Biochemist: How does an antibody grip a largely helical surface where small and hydrophobic side chains lie among charged ones? It has to cover the greasy parts without burying a charge that lacks a partner. Our target is a phosphopantetheine-binding protein from the Rhizobium/Agrobacterium group.

Its sequence is: GYVAPEGAVEETLAAIWADLLRVERVGRHDNFFELGGHSLLAVRAVNRLASVFTIDVTLRSLFERPIMTDQAAYIEARLAISVAPSQGHREIEI

The starting antibody Fv is: VH: QVQLVQSGAEVKKPGSSVKVSCKASGGFSKKVIISWVRQAPGQGLEWMGGIVPRYGRTNYAQKFQGRVTITADESTSTAYMELSSLRSEDTAVYYCARQDYGYSLNPFDYWGRGTLVTVSS VL: DIQMTQSPSTLSASVGDRVTITCRASEGGSDLVAWYQQKPGKAPKLLIYKANTLQSGVPSRFSGSRSGTEFTLTISSLQPDDFATYYCQQYYFNLSTFGGGTKVEIK

Structural biologist: Every structure and binding effect here is computed from modelled interfaces, and none is measured. Numbering is sequential along each chain, and I call the binder's residues heavy or light. Each trial alters the parent sequence, meaning the best design so far.

Biochemist: Would the binder be predicted to bind better or worse after heavy T58A, heavy L105I and light F93W?

Structural biologist: Better, and all three substitutions enter the parent sequence. Light Phe93 lies against target Ala8, Thr12 and Phe53, and the larger tryptophan also reaches Val9 and Leu79. Heavy Ile105 adds packing against target Glu11, while heavy position 58 still only grazes target Thr54. The pose shifts and some other contacts go. Wider hydrophobic coverage may explain the gain, but this trial cannot apportion credit.

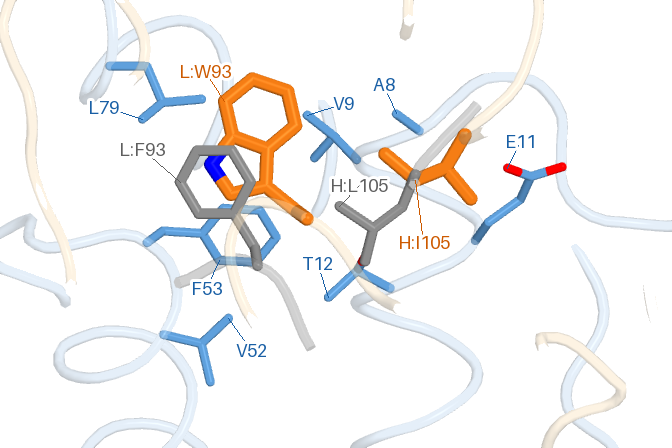
Light F93W and heavy L105I near target Ala8, Val9, Glu11, Phe53 and Leu79, with old side chains gray, new ones orange and target residues blue. Here and below, any dashes link polar atoms that lie close in one sampled model; the text goes by what most predictions agree on, which may be fewer bonds.

Biochemist: Does combining heavy P53I, heavy N59R and light K50N sacrifice binding strength?

Structural biologist: Yes, predicted strength falls sharply, and no reliable pose emerges. In the parent sequence, heavy Pro53 has no steady contact, heavy Asn59 rests on target Thr54, and light Lys50 forms a salt bridge with target Glu11. Neutral asparagine cannot keep that charge pairing, which is one possible cause.

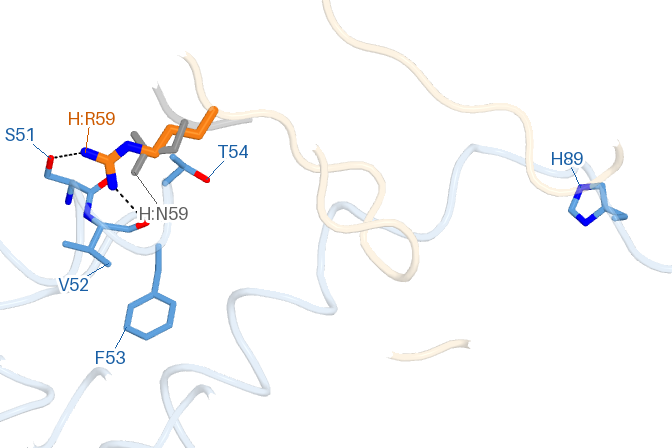
Heavy N59R near target Ser51, Val52, Phe53 and Thr54.

Biochemist: Are light G29M, S30M and K50Y together expected to enhance or reduce affinity?

Structural biologist: They are expected to reduce it greatly, and the binder's placement becomes uncertain. Light Gly29 and Ser30 only brush target Ala15, so two long methionines may crowd that spot. The lysine that pairs with target Glu11 is also gone again.

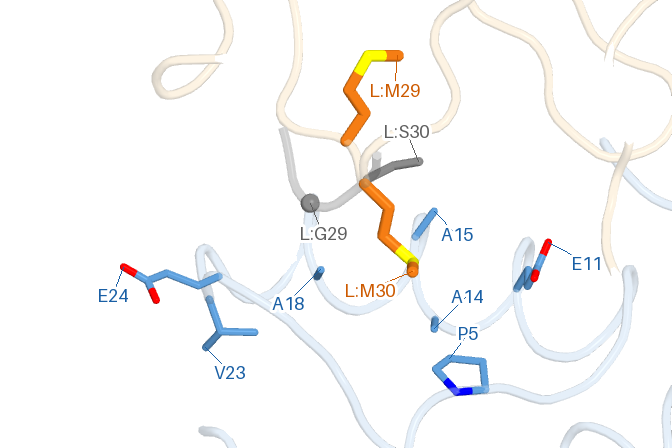
Light S30M and G29M near target Ala14, Ala15 and Ala18.

Biochemist: Would binding be better or worse after heavy Y101D alone?

Structural biologist: Far worse, the prediction says. The tyrosine covers target Ala8, whereas aspartate hardly reaches Gly7 and Ala8. The pose moves: heavy Tyr55 gains a hydrogen bond to target Glu76, but heavy Arg57 leaves target Ile55 and light Tyr92 leaves target Ala15. A carboxylate is costly to strip of water, and this nonpolar spot probably offers little in return.

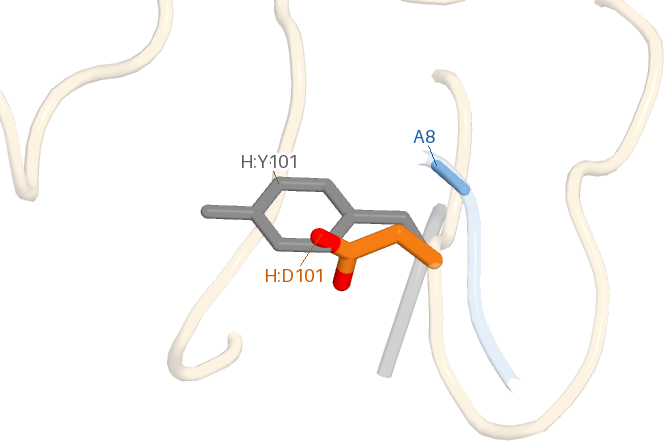
Heavy Y101D beside target Ala8.

Biochemist: Do heavy G56P, light G28D and light L32V cost binding strength?

Structural biologist: Yes, a large loss is predicted, with no dependable pose. Heavy Gly56 has no lasting contact, light Gly28 skims target Ala15 and Asp19, and light Leu32 skims target Glu11. Replacing glycines could strain the loops, and the new aspartate could repel target Asp19, but I cannot separate these effects.

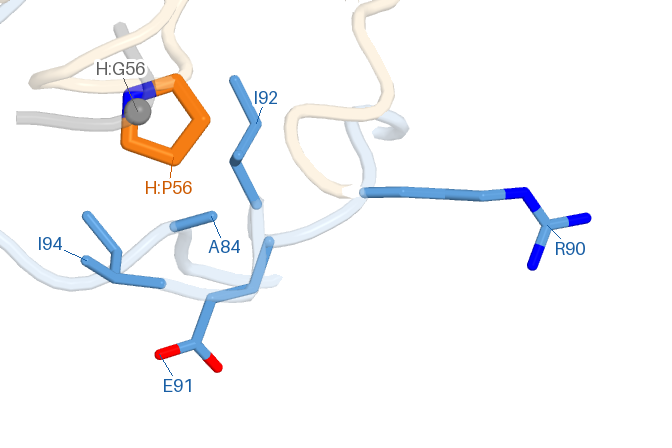
Heavy G56P with target Ala84, Arg90, Glu91, Ile92 and Ile94.

Biochemist: Should heavy N59Q with light Y92R be affinity-enhancing or affinity-reducing?

Structural biologist: It is expected to be strongly reducing. Heavy Asn59 contacts target Thr54, and light Tyr92 lies across target Thr12 and Ala15. Arginine may be a poor replacement for a ring on that uncharged patch, though the variant's geometry is too uncertain to tell.

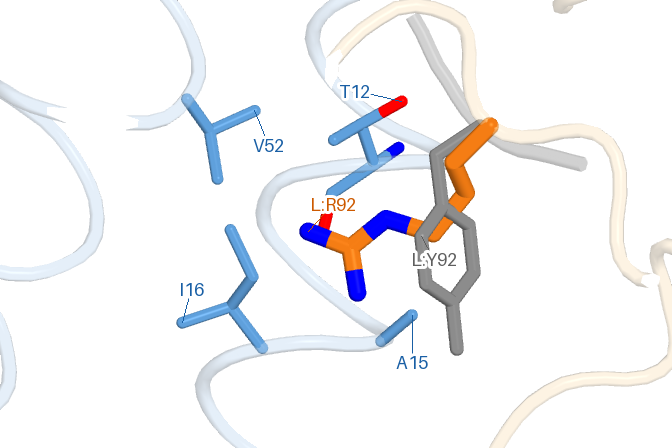
Light Y92R, laid onto the earlier pose, near target Thr12, Ala15, Ile16 and Val52.

Biochemist: Would it bind better or worse with heavy Y55F and S104D?

Structural biologist: Much worse in the prediction, without a trustworthy pose. Heavy Tyr55 sits against target Leu79 and Ala80, and heavy Ser104 hydrogen-bonds to target Glu11. Phenylalanine keeps the ring, whereas aspartate would face one acid with another, so I suspect S104D.

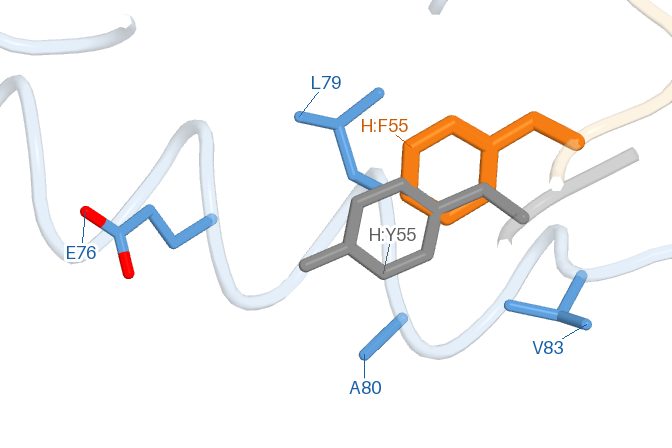
Heavy Y55F near target Glu76, Leu79, Ala80 and Val83.

Biochemist: Does heavy Y103G sacrifice binding strength?

Structural biologist: No, predicted strength improves, and the substitution joins the parent sequence. The tyrosine makes only glancing contact with target Gly7, while the glycine forms a backbone-to-backbone hydrogen bond with target Ala8. Removing the side chain plausibly lets the loop bend or approach closely enough to use its main chain.

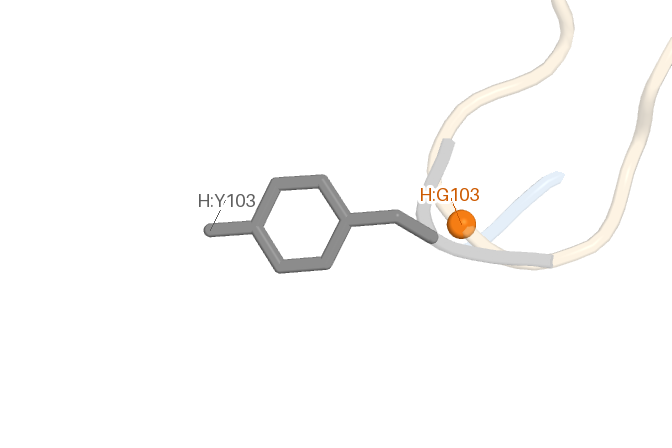
Heavy Y103G, with no target residue close enough to draw.

Biochemist: Is heavy S104F with light K50R expected to raise or lower affinity?

Structural biologist: It is expected to lower it greatly. Arginine keeps the salt bridge to target Glu11, but phenylalanine trades serine's hydrogen bond for packing against target Glu6 and Glu11. The pose shifts, and light Trp93 loses its backbone hydrogen bond to target Thr12. Covering a carboxylate while removing its donor is a likely penalty.

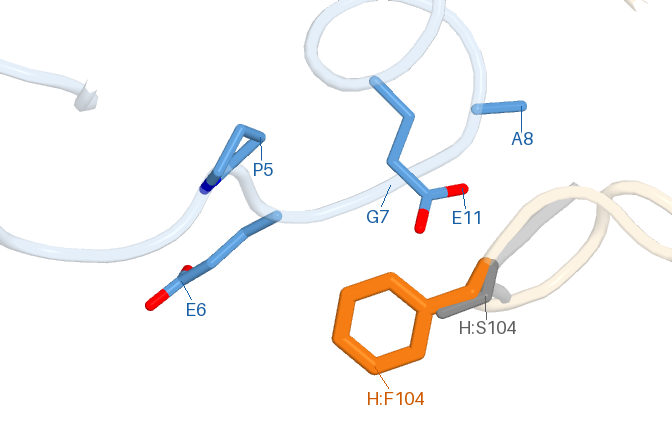
Heavy S104F near target Glu6, Ala8 and Glu11.

Biochemist: Would binding be better or worse after heavy R54T?

Structural biologist: Neither, it is predicted to be similar, so the parent sequence stays. Neither arginine nor threonine engages the target steadily from this position, which fits the lack of effect.

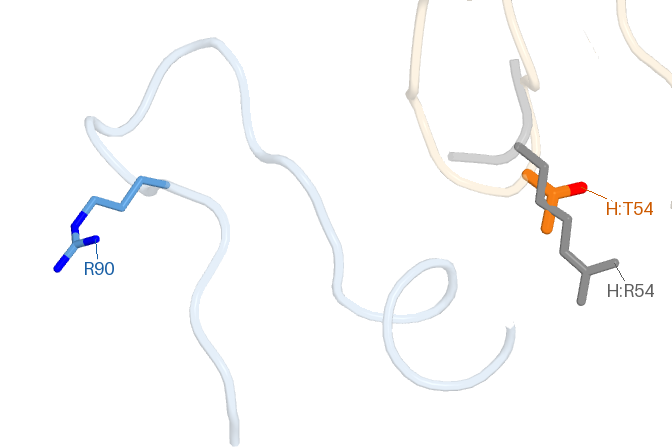
Heavy R54T with target Arg90.

Biochemist: Is strength sacrificed by heavy N59W, heavy S104Y and light W93M?

Structural biologist: Yes, the predicted loss is large, and the pose is unresolved. Bulky rings replace heavy Asn59 beside target Thr54 and heavy Ser104 at target Glu11, while flexible methionine replaces the broad ring of light Trp93. Any could hurt, though this is another setback involving that serine.

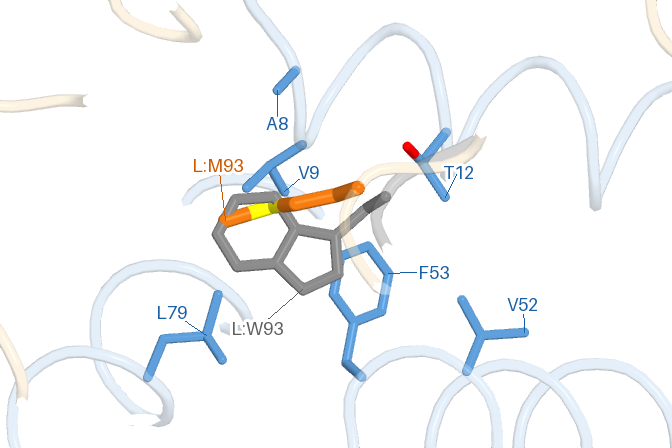
Light W93M near target Ala8, Val9, Thr12, Phe53 and Leu79.

Biochemist: Is the reversion light W93F expected to enhance or reduce affinity?

Structural biologist: It is expected to reduce it sharply. Phenylalanine keeps target Thr12 and Phe53, including the backbone hydrogen bond to Thr12, but loses Ala8, Val9 and Leu79. This isolates the tryptophan's value, and suggests that its second ring spans a hydrophobic patch too wide for one.

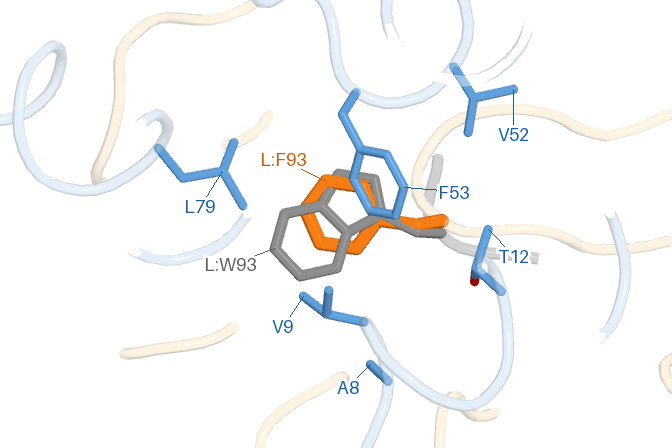
Light W93F among target Ala8, Val9, Thr12, Phe53 and Leu79.

Biochemist: Would the binder do better or worse with heavy R54I and Y101H?

Structural biologist: Neither, modelled binding is about the same, and the parent sequence stands. Heavy position 54 stays out of contact, and histidine settles against target Ala8, which the tyrosine by now only grazes. The shifted pose gains contacts, including a salt bridge from heavy Lys31 to target Glu76, but loses others, including the heavy Gly103 hydrogen bond. These may cancel.

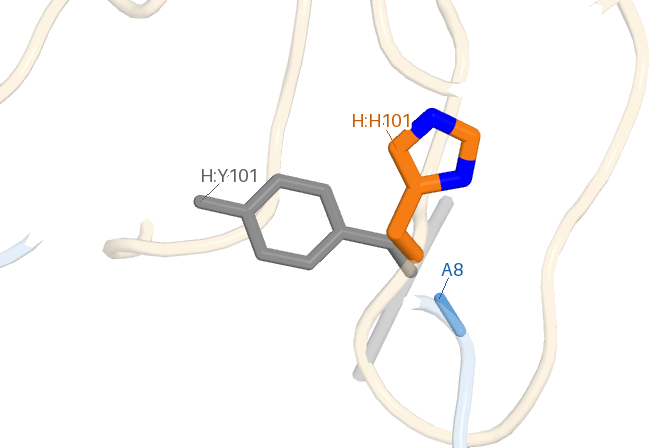
Heavy Y101H beside target Ala8.

Biochemist: Does heavy Y55F by itself sacrifice strength?

Structural biologist: No, predicted strength is preserved, though the parent sequence keeps tyrosine. Either ring lies against target Leu79 and Ala80, so the hydroxyl seems dispensable. That points further toward heavy S104D as the trouble in the earlier pair.

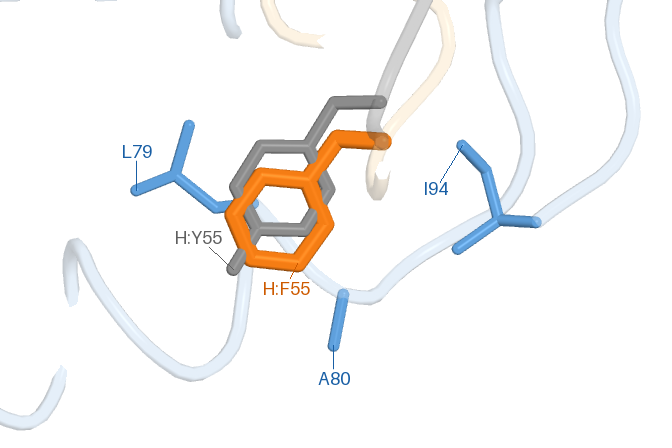
Heavy Y55F near target Leu79, Ala80 and Ile94.

Biochemist: Are heavy Y101E, light G28S and light S30Y expected to be enhancing or reducing?

Structural biologist: Strongly reducing, by the prediction. Light Ser28 keeps the backbone hydrogen bond to target Asp19, and light Tyr30 keeps target Ala15 while adding Arg25 and a hydrogen bond to Tyr2. But the pose moves: heavy Gly103 switches from target Ala8 to Gly7, light Trp93 loses target Val9, and heavy Arg57 loses target Ile55. Heavy Glu101, like the tyrosine, only skims target Ala8. Its charge echoes Y101D, making it a suspect.

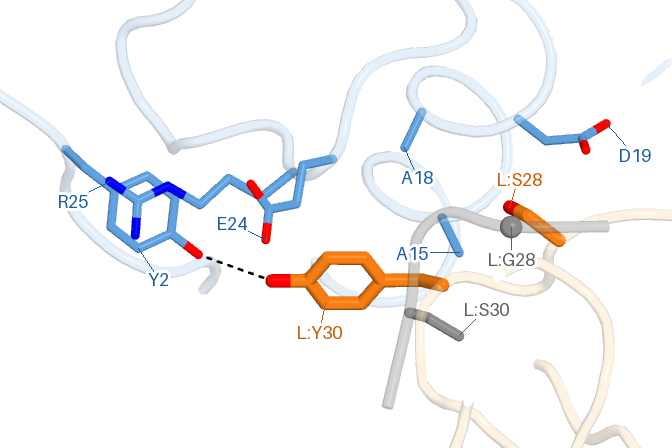
Light S30Y and G28S near target Tyr2, Ala15, Asp19 and Arg25.

Biochemist: Would binding be better or worse after heavy A58T and light W93F?

Structural biologist: Far worse, as modelled. Either residue at heavy position 58 merely brushes target Thr54. Light Phe93 retains target Leu79 this time, although heavy Arg57 loses it, and the smaller ring again misses target Ala8 and Val9. That shared loss suggests these two contacts matter.

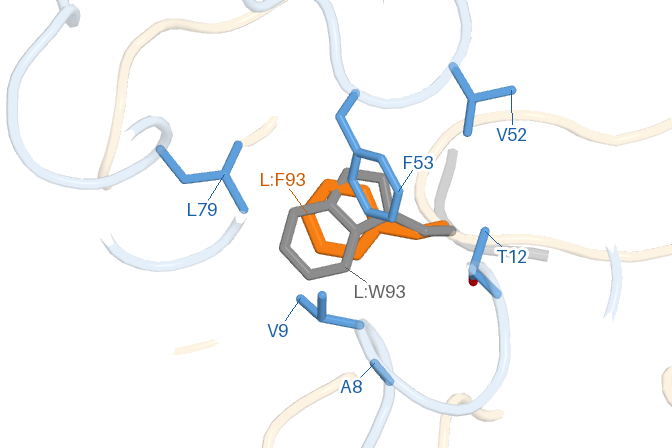
Light W93F near target Ala8, Val9, Phe53 and Leu79.

Biochemist: Do heavy Y55T, light G28N and light W93D give up binding strength?

Structural biologist: Yes, a great deal in the prediction, and no convincing pose remains. The substitutions remove two rings that cover target Leu79 and alter the glycine whose backbone bonds to target Asp19. Aspartate at light position 93 would also bring a charge to the hydrophobic patch, which is probably costly.

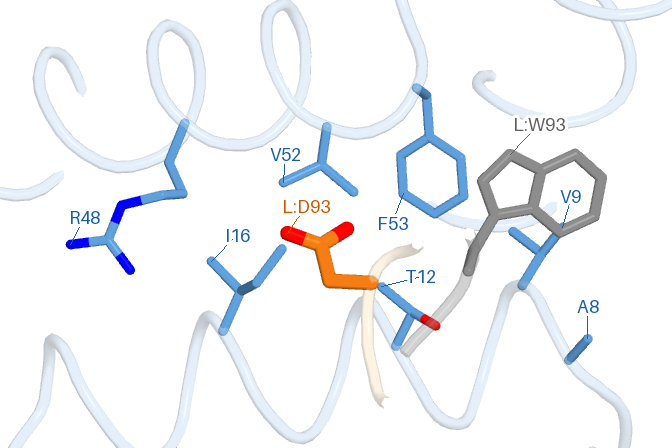
Light W93D, laid onto the earlier pose, near target Ala8, Val9, Thr12 and Phe53.

Biochemist: Is light E27W with light A51G expected to enhance or reduce affinity?

Structural biologist: It is expected to enhance it, and both are carried forward. Light Glu27 forms a salt bridge with target Arg48 but also sits near the like charge of target Asp19. Tryptophan instead lies against target Arg48 and Val52, plausibly relieving repulsion while burying more surface. Light Leu32 gains target Ala15 and light Leu95 gains target Val52, while light Trp93 loses its hold on target Thr12. Light position 51 has no steady contact either way, but an indirect contribution remains possible.

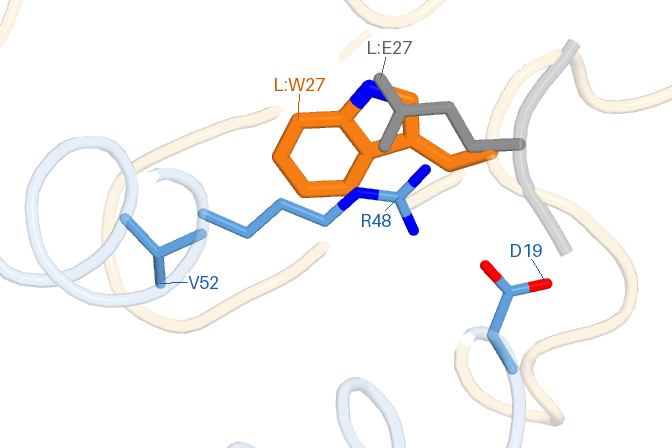
Light E27W, with the old binder laid onto the new pose, near target Asp19, Arg48 and Val52.

Biochemist: Which design is best overall?

Structural biologist: The one carrying heavy T58A, Y103G and L105I with light E27W, A51G and F93W. It is predicted to bind far better than the start, with a confidently modelled interface.

Its sequence is: VH: QVQLVQSGAEVKKPGSSVKVSCKASGGFSKKVIISWVRQAPGQGLEWMGGIVPRYGRANYAQKFQGRVTITADESTSTAYMELSSLRSEDTAVYYCARQDYGGSINPFDYWGRGTLVTVSS VL: DIQMTQSPSTLSASVGDRVTITCRASWGGSDLVAWYQQKPGKAPKLLIYKGNTLQSGVPSRFSGSRSGTEFTLTISSLQPDDFATYYCQQYYWNLSTFGGGTKVEIK

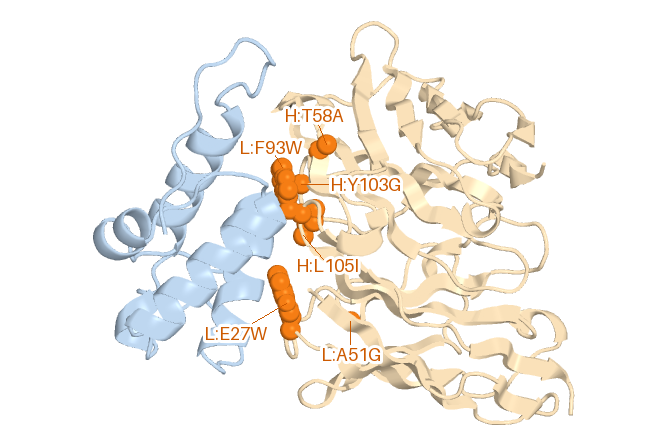
The whole final complex, with the target pale blue, the binder pale orange and side chains that differ from the start as orange spheres.

Biochemist: So what does this target want from a binder?

Structural biologist: The predictions favor broad rings on its hydrophobic surface. The clearest case is tryptophan at light 93, over target Ala8, Val9, Val52, Phe53 and Leu79. Tyrosine or phenylalanine serves at heavy 55, and light Tyr92 covers target Thr12, Ile16 and Val52. Tryptophan at light 27 also looks favorable, though it appears only together with light Gly51.

They also favor keeping polar partners around target Glu11: heavy Ser104, the backbone of heavy Ile105 and a positive charge at light 50. Glycines at heavy 103 and light 28 offer their backbones to target Ala8 and Asp19, while heavy Arg57 and Asn59 hydrogen-bond to the target's main chain.

They disfavor a smaller residue at light 93 and an acid at heavy 101. From combined substitutions only, they also argue against bulk or negative charge at heavy 104, and against removing the charge at light 50.